Tuning a nanobody against a C2H2-type domain-containing protein

A phenylalanine sits just past the end of a helix in the target, a C2H2-type domain-containing protein from Gemmatimonadota. That ring, the helix's largely nonpolar face and a neighboring histidine-bearing loop form the site for a nanobody binder.

Target sequence: MALSGRADDPKLEQLARAVFAMFPQCHRCGQTIARFEDADVRVHVQRAVHRGPCPPPPIVERVLPPASER

Starting nanobody: QVQLVESGGGLVQAGGSLRLSCAASGRIFSIPLIGWFRQAPGKEREIVGAISLKNNRAYYADSVRGRVTISRDYAQNTVYLQMNSLKPEDTAVYYCAALSANEAGESFDLSPPLYWGQGTQVTVSS

Predicted structure:
Amino acid sequence: MALSGRADDPKLEQLARAVFAMFPQCHRCGQTIARFEDADVRVHVQRAVHRGPCPPPPIVERVLPPASER
Amino acid sequence: QVQLVESGGGLVQAGGSLRLSCAASGRIFSIPLIGWFRQAPGKEREIVGAISLKNNRAYYADSVRGRVTISRDYAQNTVYLQMNSLKPEDTAVYYCAALSANEAGESFDLSPPLYWGQGTQVTVSS
């Protein structure tokens, strides 16, 4: 069972914040989750994932050869 | 099943130091998260810090940052809370808490339960 970024029990929320501080990378996409509020923290397995869809990765500018030269 | 026993509490003067111990027994082969909490009279129980037994990283609450260190003795399944520069406001019952892999891994019913020790009293006199 995943703990959300806000648990009803204050002790569980405090542990979720601790887990996020120790493991802030999204287990699904690998990017660092910016805020605790953006994370779905799973305390028992010490992981976080983005709430909802992961943001796109940073845009990488690529220079591709023209199709006719392949 | 995890059993936790805290020890090391006592009376200490302000500015002093104490080391608390949390000894774990039972089904300890899982990879637990161990947390330290405290509860002062009339206040809610609050986190002091935590240590991941997966990577030994530690977290410390702002109220104690810089004054406490959490460490472990892998061979004896014991986690320590070293507290320095103690202040009267650190007076509280200190508890350790753990998640059991059996309780956390496959449960669909609730948030994972914490196993708690019985606590150890720390009293800091001015």

Numbering runs sequentially along each chain, not by an antibody scheme. All structures here, and the effect of each swap, are computed rather than measured.

Initially, the binder's framework residues Phe37, Arg45, Ile47 and Trp116 lie along the target helix around Lys11, Gln14 and Leu15. CDR2 covers the target's Met22, Phe23 and Gln46, while CDR3 reaches its Val43 and His44. Each mutant is compared with the baseline, the best design so far.

P113K, in CDR3, ranks better and becomes the baseline. Neither proline nor lysine keeps a steady hold on the target, so the contacts offer no direct explanation. Elsewhere, the binder's Pro32 replaces its Pro112 against target His44, and its Lys54 loosens from target Val45 and Gln46.

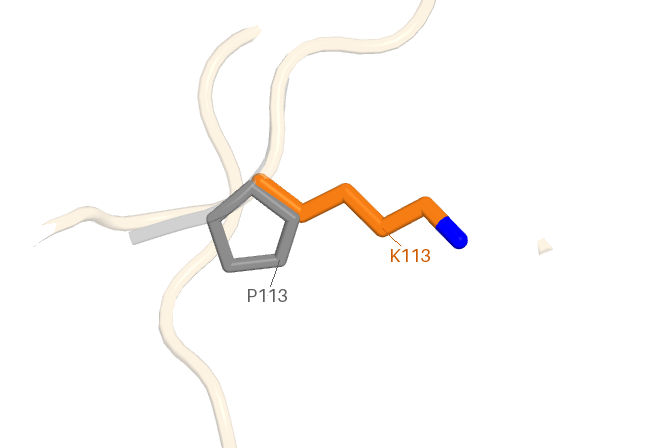
The P113K swap, with no target residue near enough to draw; close-ups show old side chains in gray, new ones in orange and target residues in blue. Here and below, any dashes link polar atoms that lie close in one sampled model; only those that persist from model to model count as bonds in the text.

Together, L33V, S52R, K54R and S111L rank far worse, and no reliable pose emerges. In the baseline, Leu33 of CDR1 rests on target Leu15, and Ser52 of CDR2 lies against target Phe23 while hydrogen-bonding to Gln46. Arginine may be too large for the serine's place, though any of the swaps could contribute.

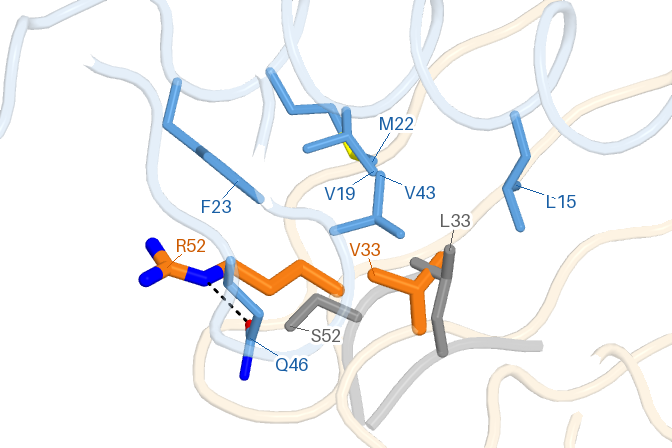
S52R and L33V beside target Leu15, Phe23 and Gln46.

The mutant L33M, G35E, A50V, L99Y is predicted to destabilize the complex. Met33 shifts from target Leu15 to Val19 and Gln46, Val50 meets target Met22, and Tyr99 extends beyond target Val43 to Leu15 and His44. Glu35 brings a charge against the nonpolar Leu15, a plausible cost, and the binder's Leu114 loses that same partner.

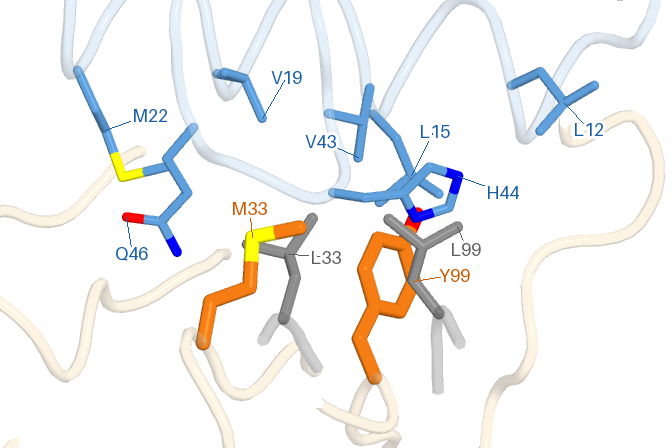
L33M and L99Y near target Leu15, Val19, Val43 and His44.

Pairing L33W with G35D ranks far worse, leaving the binder's placement uncertain. Both CDR1 positions lie near target Leu15, where a bulky indole could crowd the interface and a carboxylate could be cut off from water.

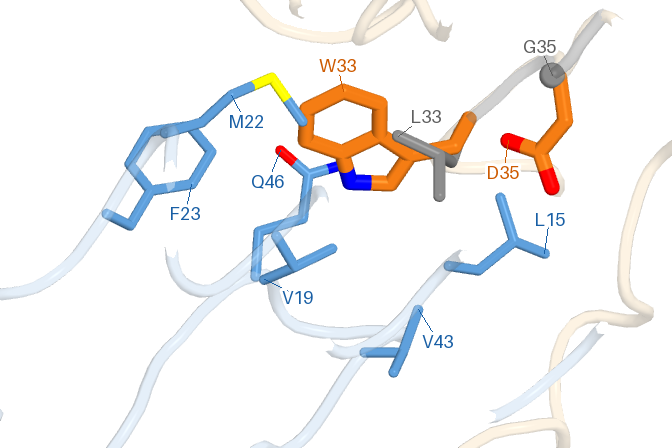
L33W and G35D laid onto the earlier pose, near target Leu15, Val19 and Met22.

A large destabilization is predicted for A58L with L99R, which yields no trustworthy pose. Ala58 only grazes target Met22 in the baseline, whereas Leu99 sits against Val43. Arginine seems a poor partner for that valine, although its effect is not isolated.

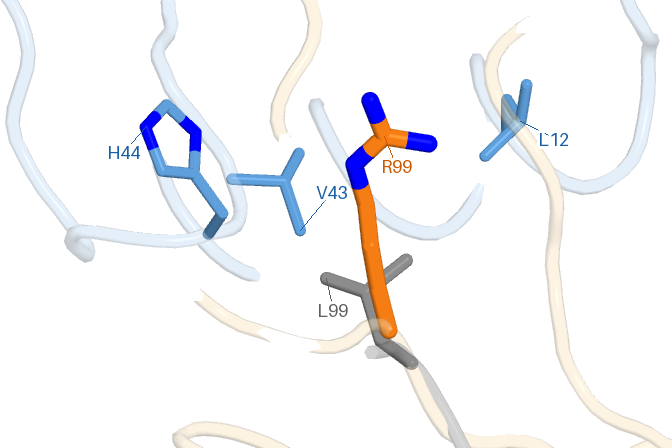
L99R with target Leu12, Val43 and His44.

D109P and L110E leave the ranking essentially unchanged, so the baseline stays. Neither original CDR3 residue holds the target steadily; the new proline merely brushes target Met1, and the glutamate finds no partner.

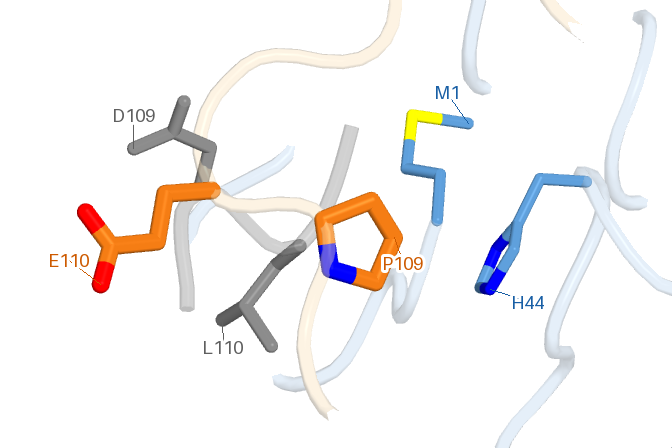
D109P and L110E near target Met1 and His44, with the old binder laid onto the new pose.

L110E alone also ranks about level and is not kept. The binder's Leu99 gains target His44 and its Leu33 loses Leu15, but position 110 stays clear of the target, which probably explains its tolerance of a charge.

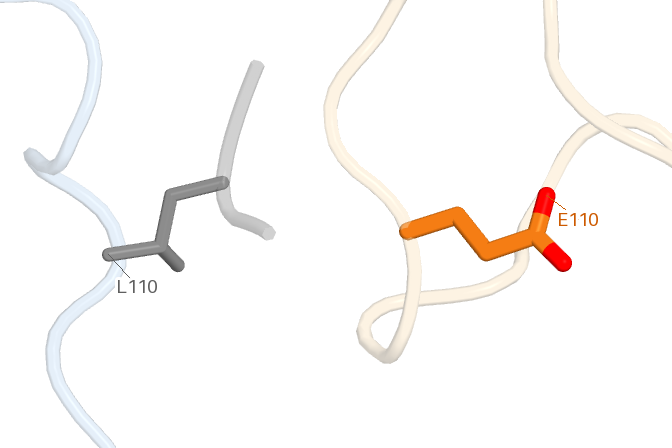
L110E, with the old binder laid onto the new pose and no target residue close enough to draw.

The CDR2 pair N55R and N56R is predicted to stabilize the complex, and both swaps enter the baseline. Arg55 keeps the asparagine's contact with target Phe23 and adds a hydrogen bond to the Gln46 backbone, while Arg56 has no lasting contact. Arginine's long stem and polar tip suit such a mixed surface, making Arg55 the likelier contributor. The binder's Leu33 also moves from target Leu15 to Val19 and Gln46.

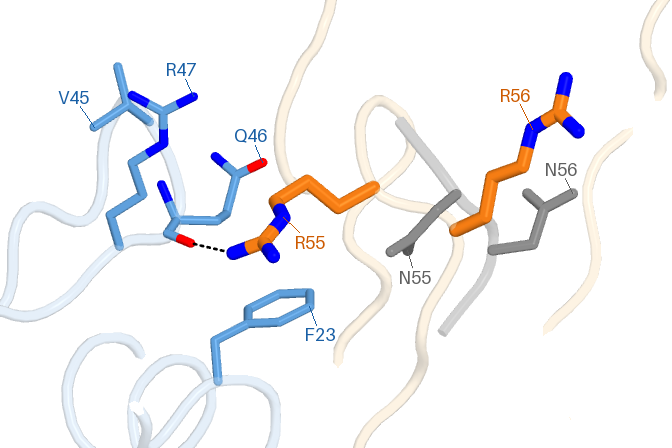
N55R and N56R beside target Phe23, Val45, Gln46 and Arg47.

F108T makes no appreciable difference to the ranking and is set aside. This CDR3 phenylalanine only skims target His44, so replacing it with a threonine that has no steady contact apparently sacrifices little.

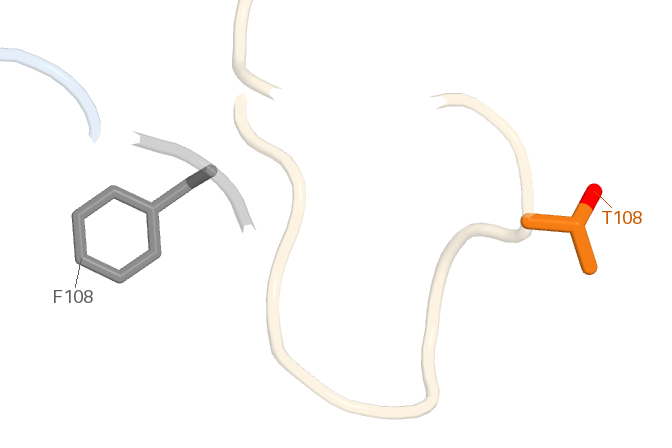
F108T, with the old binder laid onto the new pose and no target residue within drawing range.

Combining L33Y, L99F, D109Y and L114F ranks far worse. Tyr33 hydrogen-bonds to the target backbone at Val43, Tyr109 does so at Arg6 and Ala7, and Phe114 adds target Lys11. However, Phe99 trades target Val43 for Leu15, and the framework's Phe37 and Ile47 both lose Leu15. The rings may gain their contacts by displacing the framework from the helix.

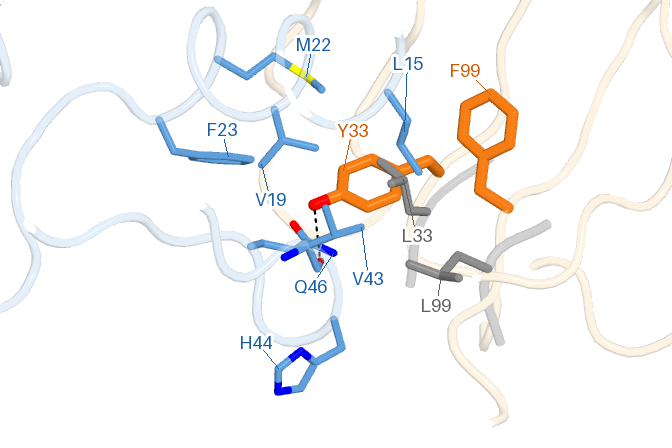
L33Y and L99F among target Leu15, Val19, Met22 and Val43.

Y59L with D109N is predicted to destabilize the complex greatly, and no convincing pose remains. Asp109 has no steady partner in the baseline, so suspicion falls on Tyr59 of CDR2. Its flat ring spans target Ala18, Ala21 and Met22, a shallow patch that leucine may cover poorly.

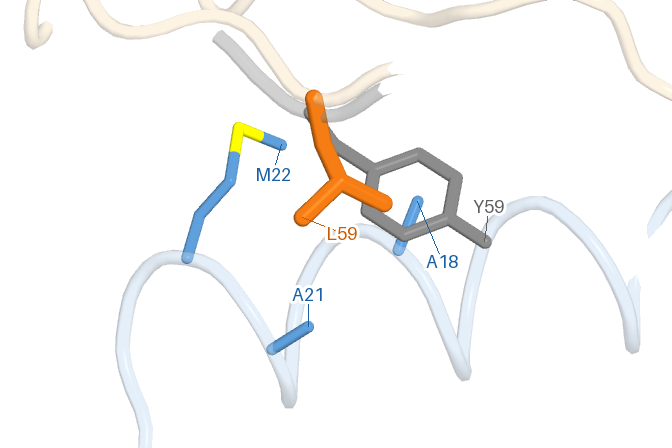
Y59L facing target Ala18, Ala21 and Met22.

The mutant L33I, S52N, K54E, F108D likewise ranks far worse. Ile33, branched near its backbone, barely reaches target Val19 and Gln46. Asn52 keeps the hydrogen bond to Gln46 but loses the serine's contact with target Met22, and neither new acid finds a firm partner. Looser central packing is one possible cause.

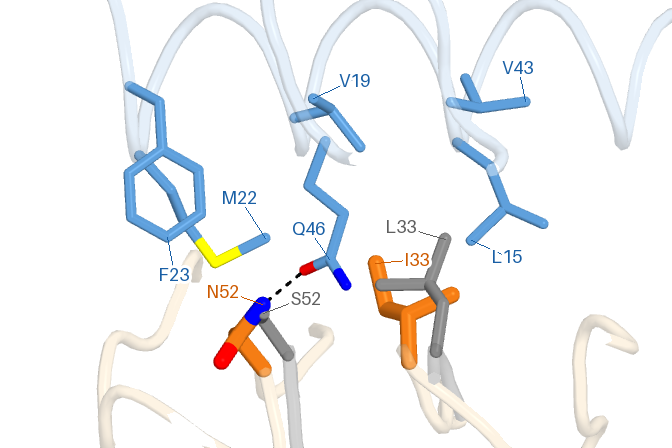
S52N and L33I near target Val19, Met22, Phe23 and Gln46.

On its own, L114Y ranks worse. This CDR3 tyrosine keeps the leucine's contacts with target Leu12 and Leu15, and even adds a hydrogen bond to the Leu12 backbone. The contacts do not explain the decline, though a rigid, polar-tipped ring may fit these leucines less comfortably.

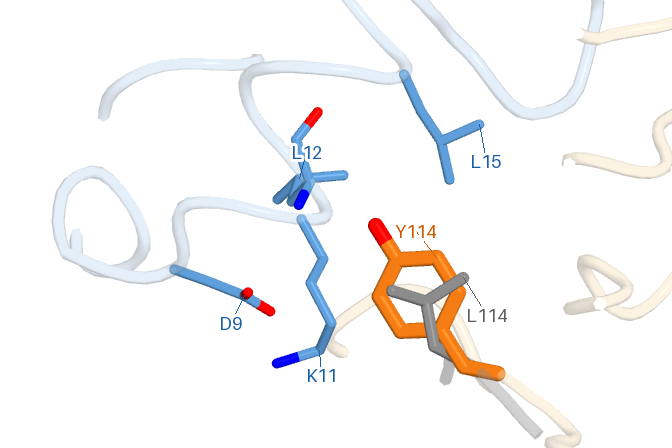
L114Y against target Lys11, Leu12 and Leu15.

With P32R, L33I, S52G and Y59I, the predicted destabilization is large and the pose unresolved. The mutant alters the leucine on target Val19, the serine bonded to Gln46 and the tyrosine over Ala18, while adding a charge near His44. Blame cannot be divided among them.

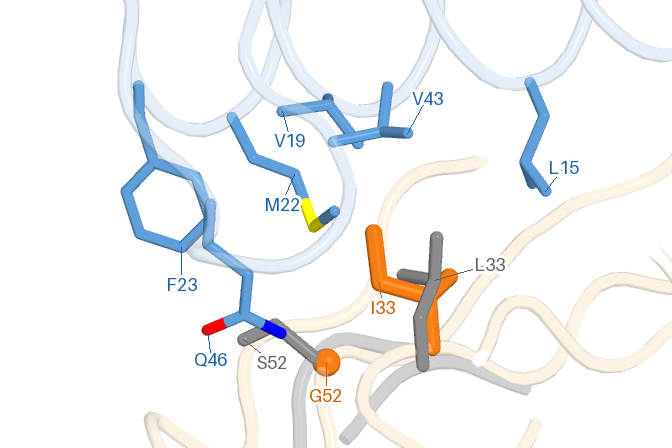
L33I and S52G with target Val19, Met22, Phe23 and Gln46.

P32L, R57G, A58T and D109P together rank about even, and none is adopted. Leu32 settles on target His44 and Pro109 on Met1, while Thr58 stays marginal. Gly57 gives up the arginine's packing on target Met22 and Phe23 and its hydrogen bond to the Met22 backbone, and the binder's Leu33 loses target Val19 and Gln46. Gains and losses may cancel.

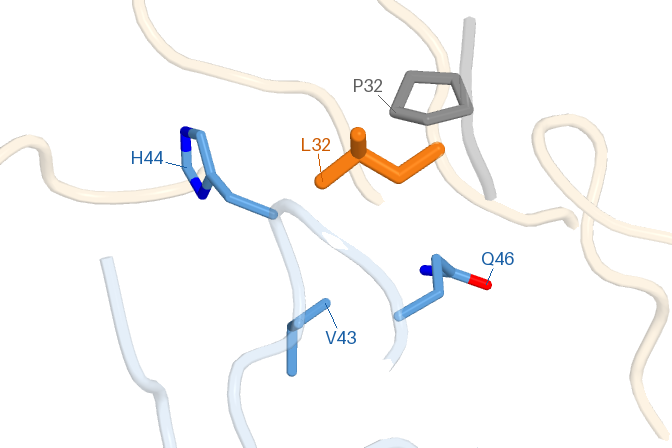
P32L near target Val43, His44 and Gln46.

The mutant R57G, A58T, D109P, P112V ranks better and becomes the baseline. Gly57 again sheds the arginine's contacts, but Pro109 now lies on both Met1 and His44 of the target. The binder's Glu103 also reaches His44, and its Leu33 regains target Leu15. Relative to the preceding mutant, this one keeps Pro32 and adds Val112. The valine has no steady target contact, so any benefit from it is probably indirect, through the shape of CDR3.

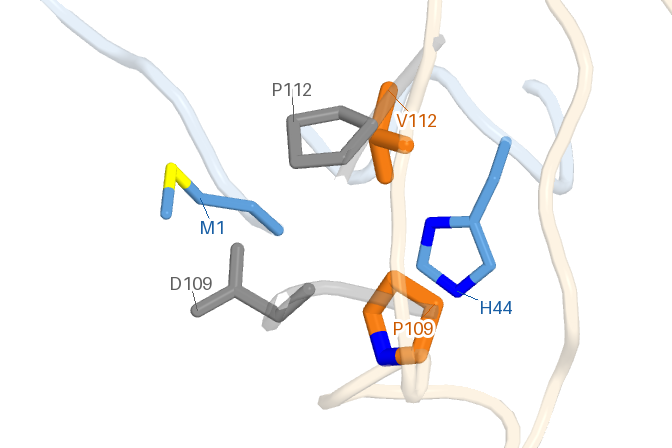
D109P and P112V with target Met1 and His44, the old binder laid onto the new pose.

R55L with L99W ranks far worse. Leu55 still touches target Phe23 and Gln46 and removes a positive charge near target Arg47, but cannot hydrogen-bond to the Gln46 backbone. Trp99 keeps target Val43 and His44, yet the binder's Glu103 and Glu106 lose His44, suggesting that the larger ring disturbs CDR3. Either swap could be responsible.

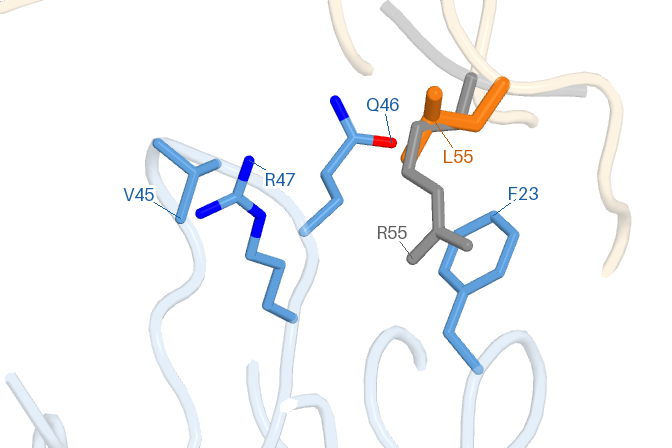
R55L beside target Phe23, Gln46 and Arg47.

The best design overall carries N55R, N56R, R57G, A58T, D109P, P112V and P113K. It ranks far better than the start, and its interface is predicted with confidence.

Final nanobody: QVQLVESGGGLVQAGGSLRLSCAASGRIFSIPLIGWFRQAPGKEREIVGAISLKRRGTYYADSVRGRVTISRDYAQNTVYLQMNSLKPEDTAVYYCAALSANEAGESFPLSVKLYWGQGTQVTVSS

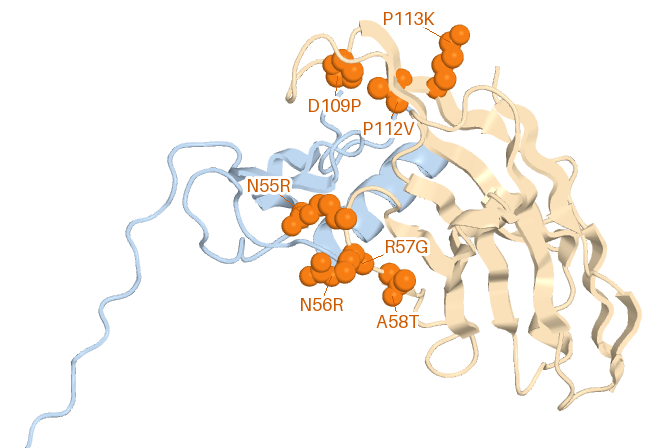
The final complex, with the target pale blue, the binder pale orange and side chains that differ from the start as orange spheres.

On the target helix, the predictions favor nonpolar cover: the binder's Phe37, Ile47, Leu114 and Trp116 around target Lys11 to Leu15, and the broad ring of Tyr59 over target Ala18, Ala21 and Met22. Centrally, they favor medium-sized leucines at binder positions 33 and 99, facing target Val19 and Val43. Every replacement of these leucines ranks worse, though always alongside other swaps.

Around target Phe23 and Gln46, the predictions favor side chains that both pack and hydrogen-bond, small at binder position 52 and long at 55. CDR3 completes the modelled interface by surrounding target His44, with Glu106 forming a salt bridge to target Arg47 and Ser107 a hydrogen bond to target Arg42. Binder positions 108 and 110 tolerate the polar swaps tried. The predictions discourage charges against the target's nonpolar core and aromatic rings in place of the binder's interface leucines, even when those rings add a hydrogen bond.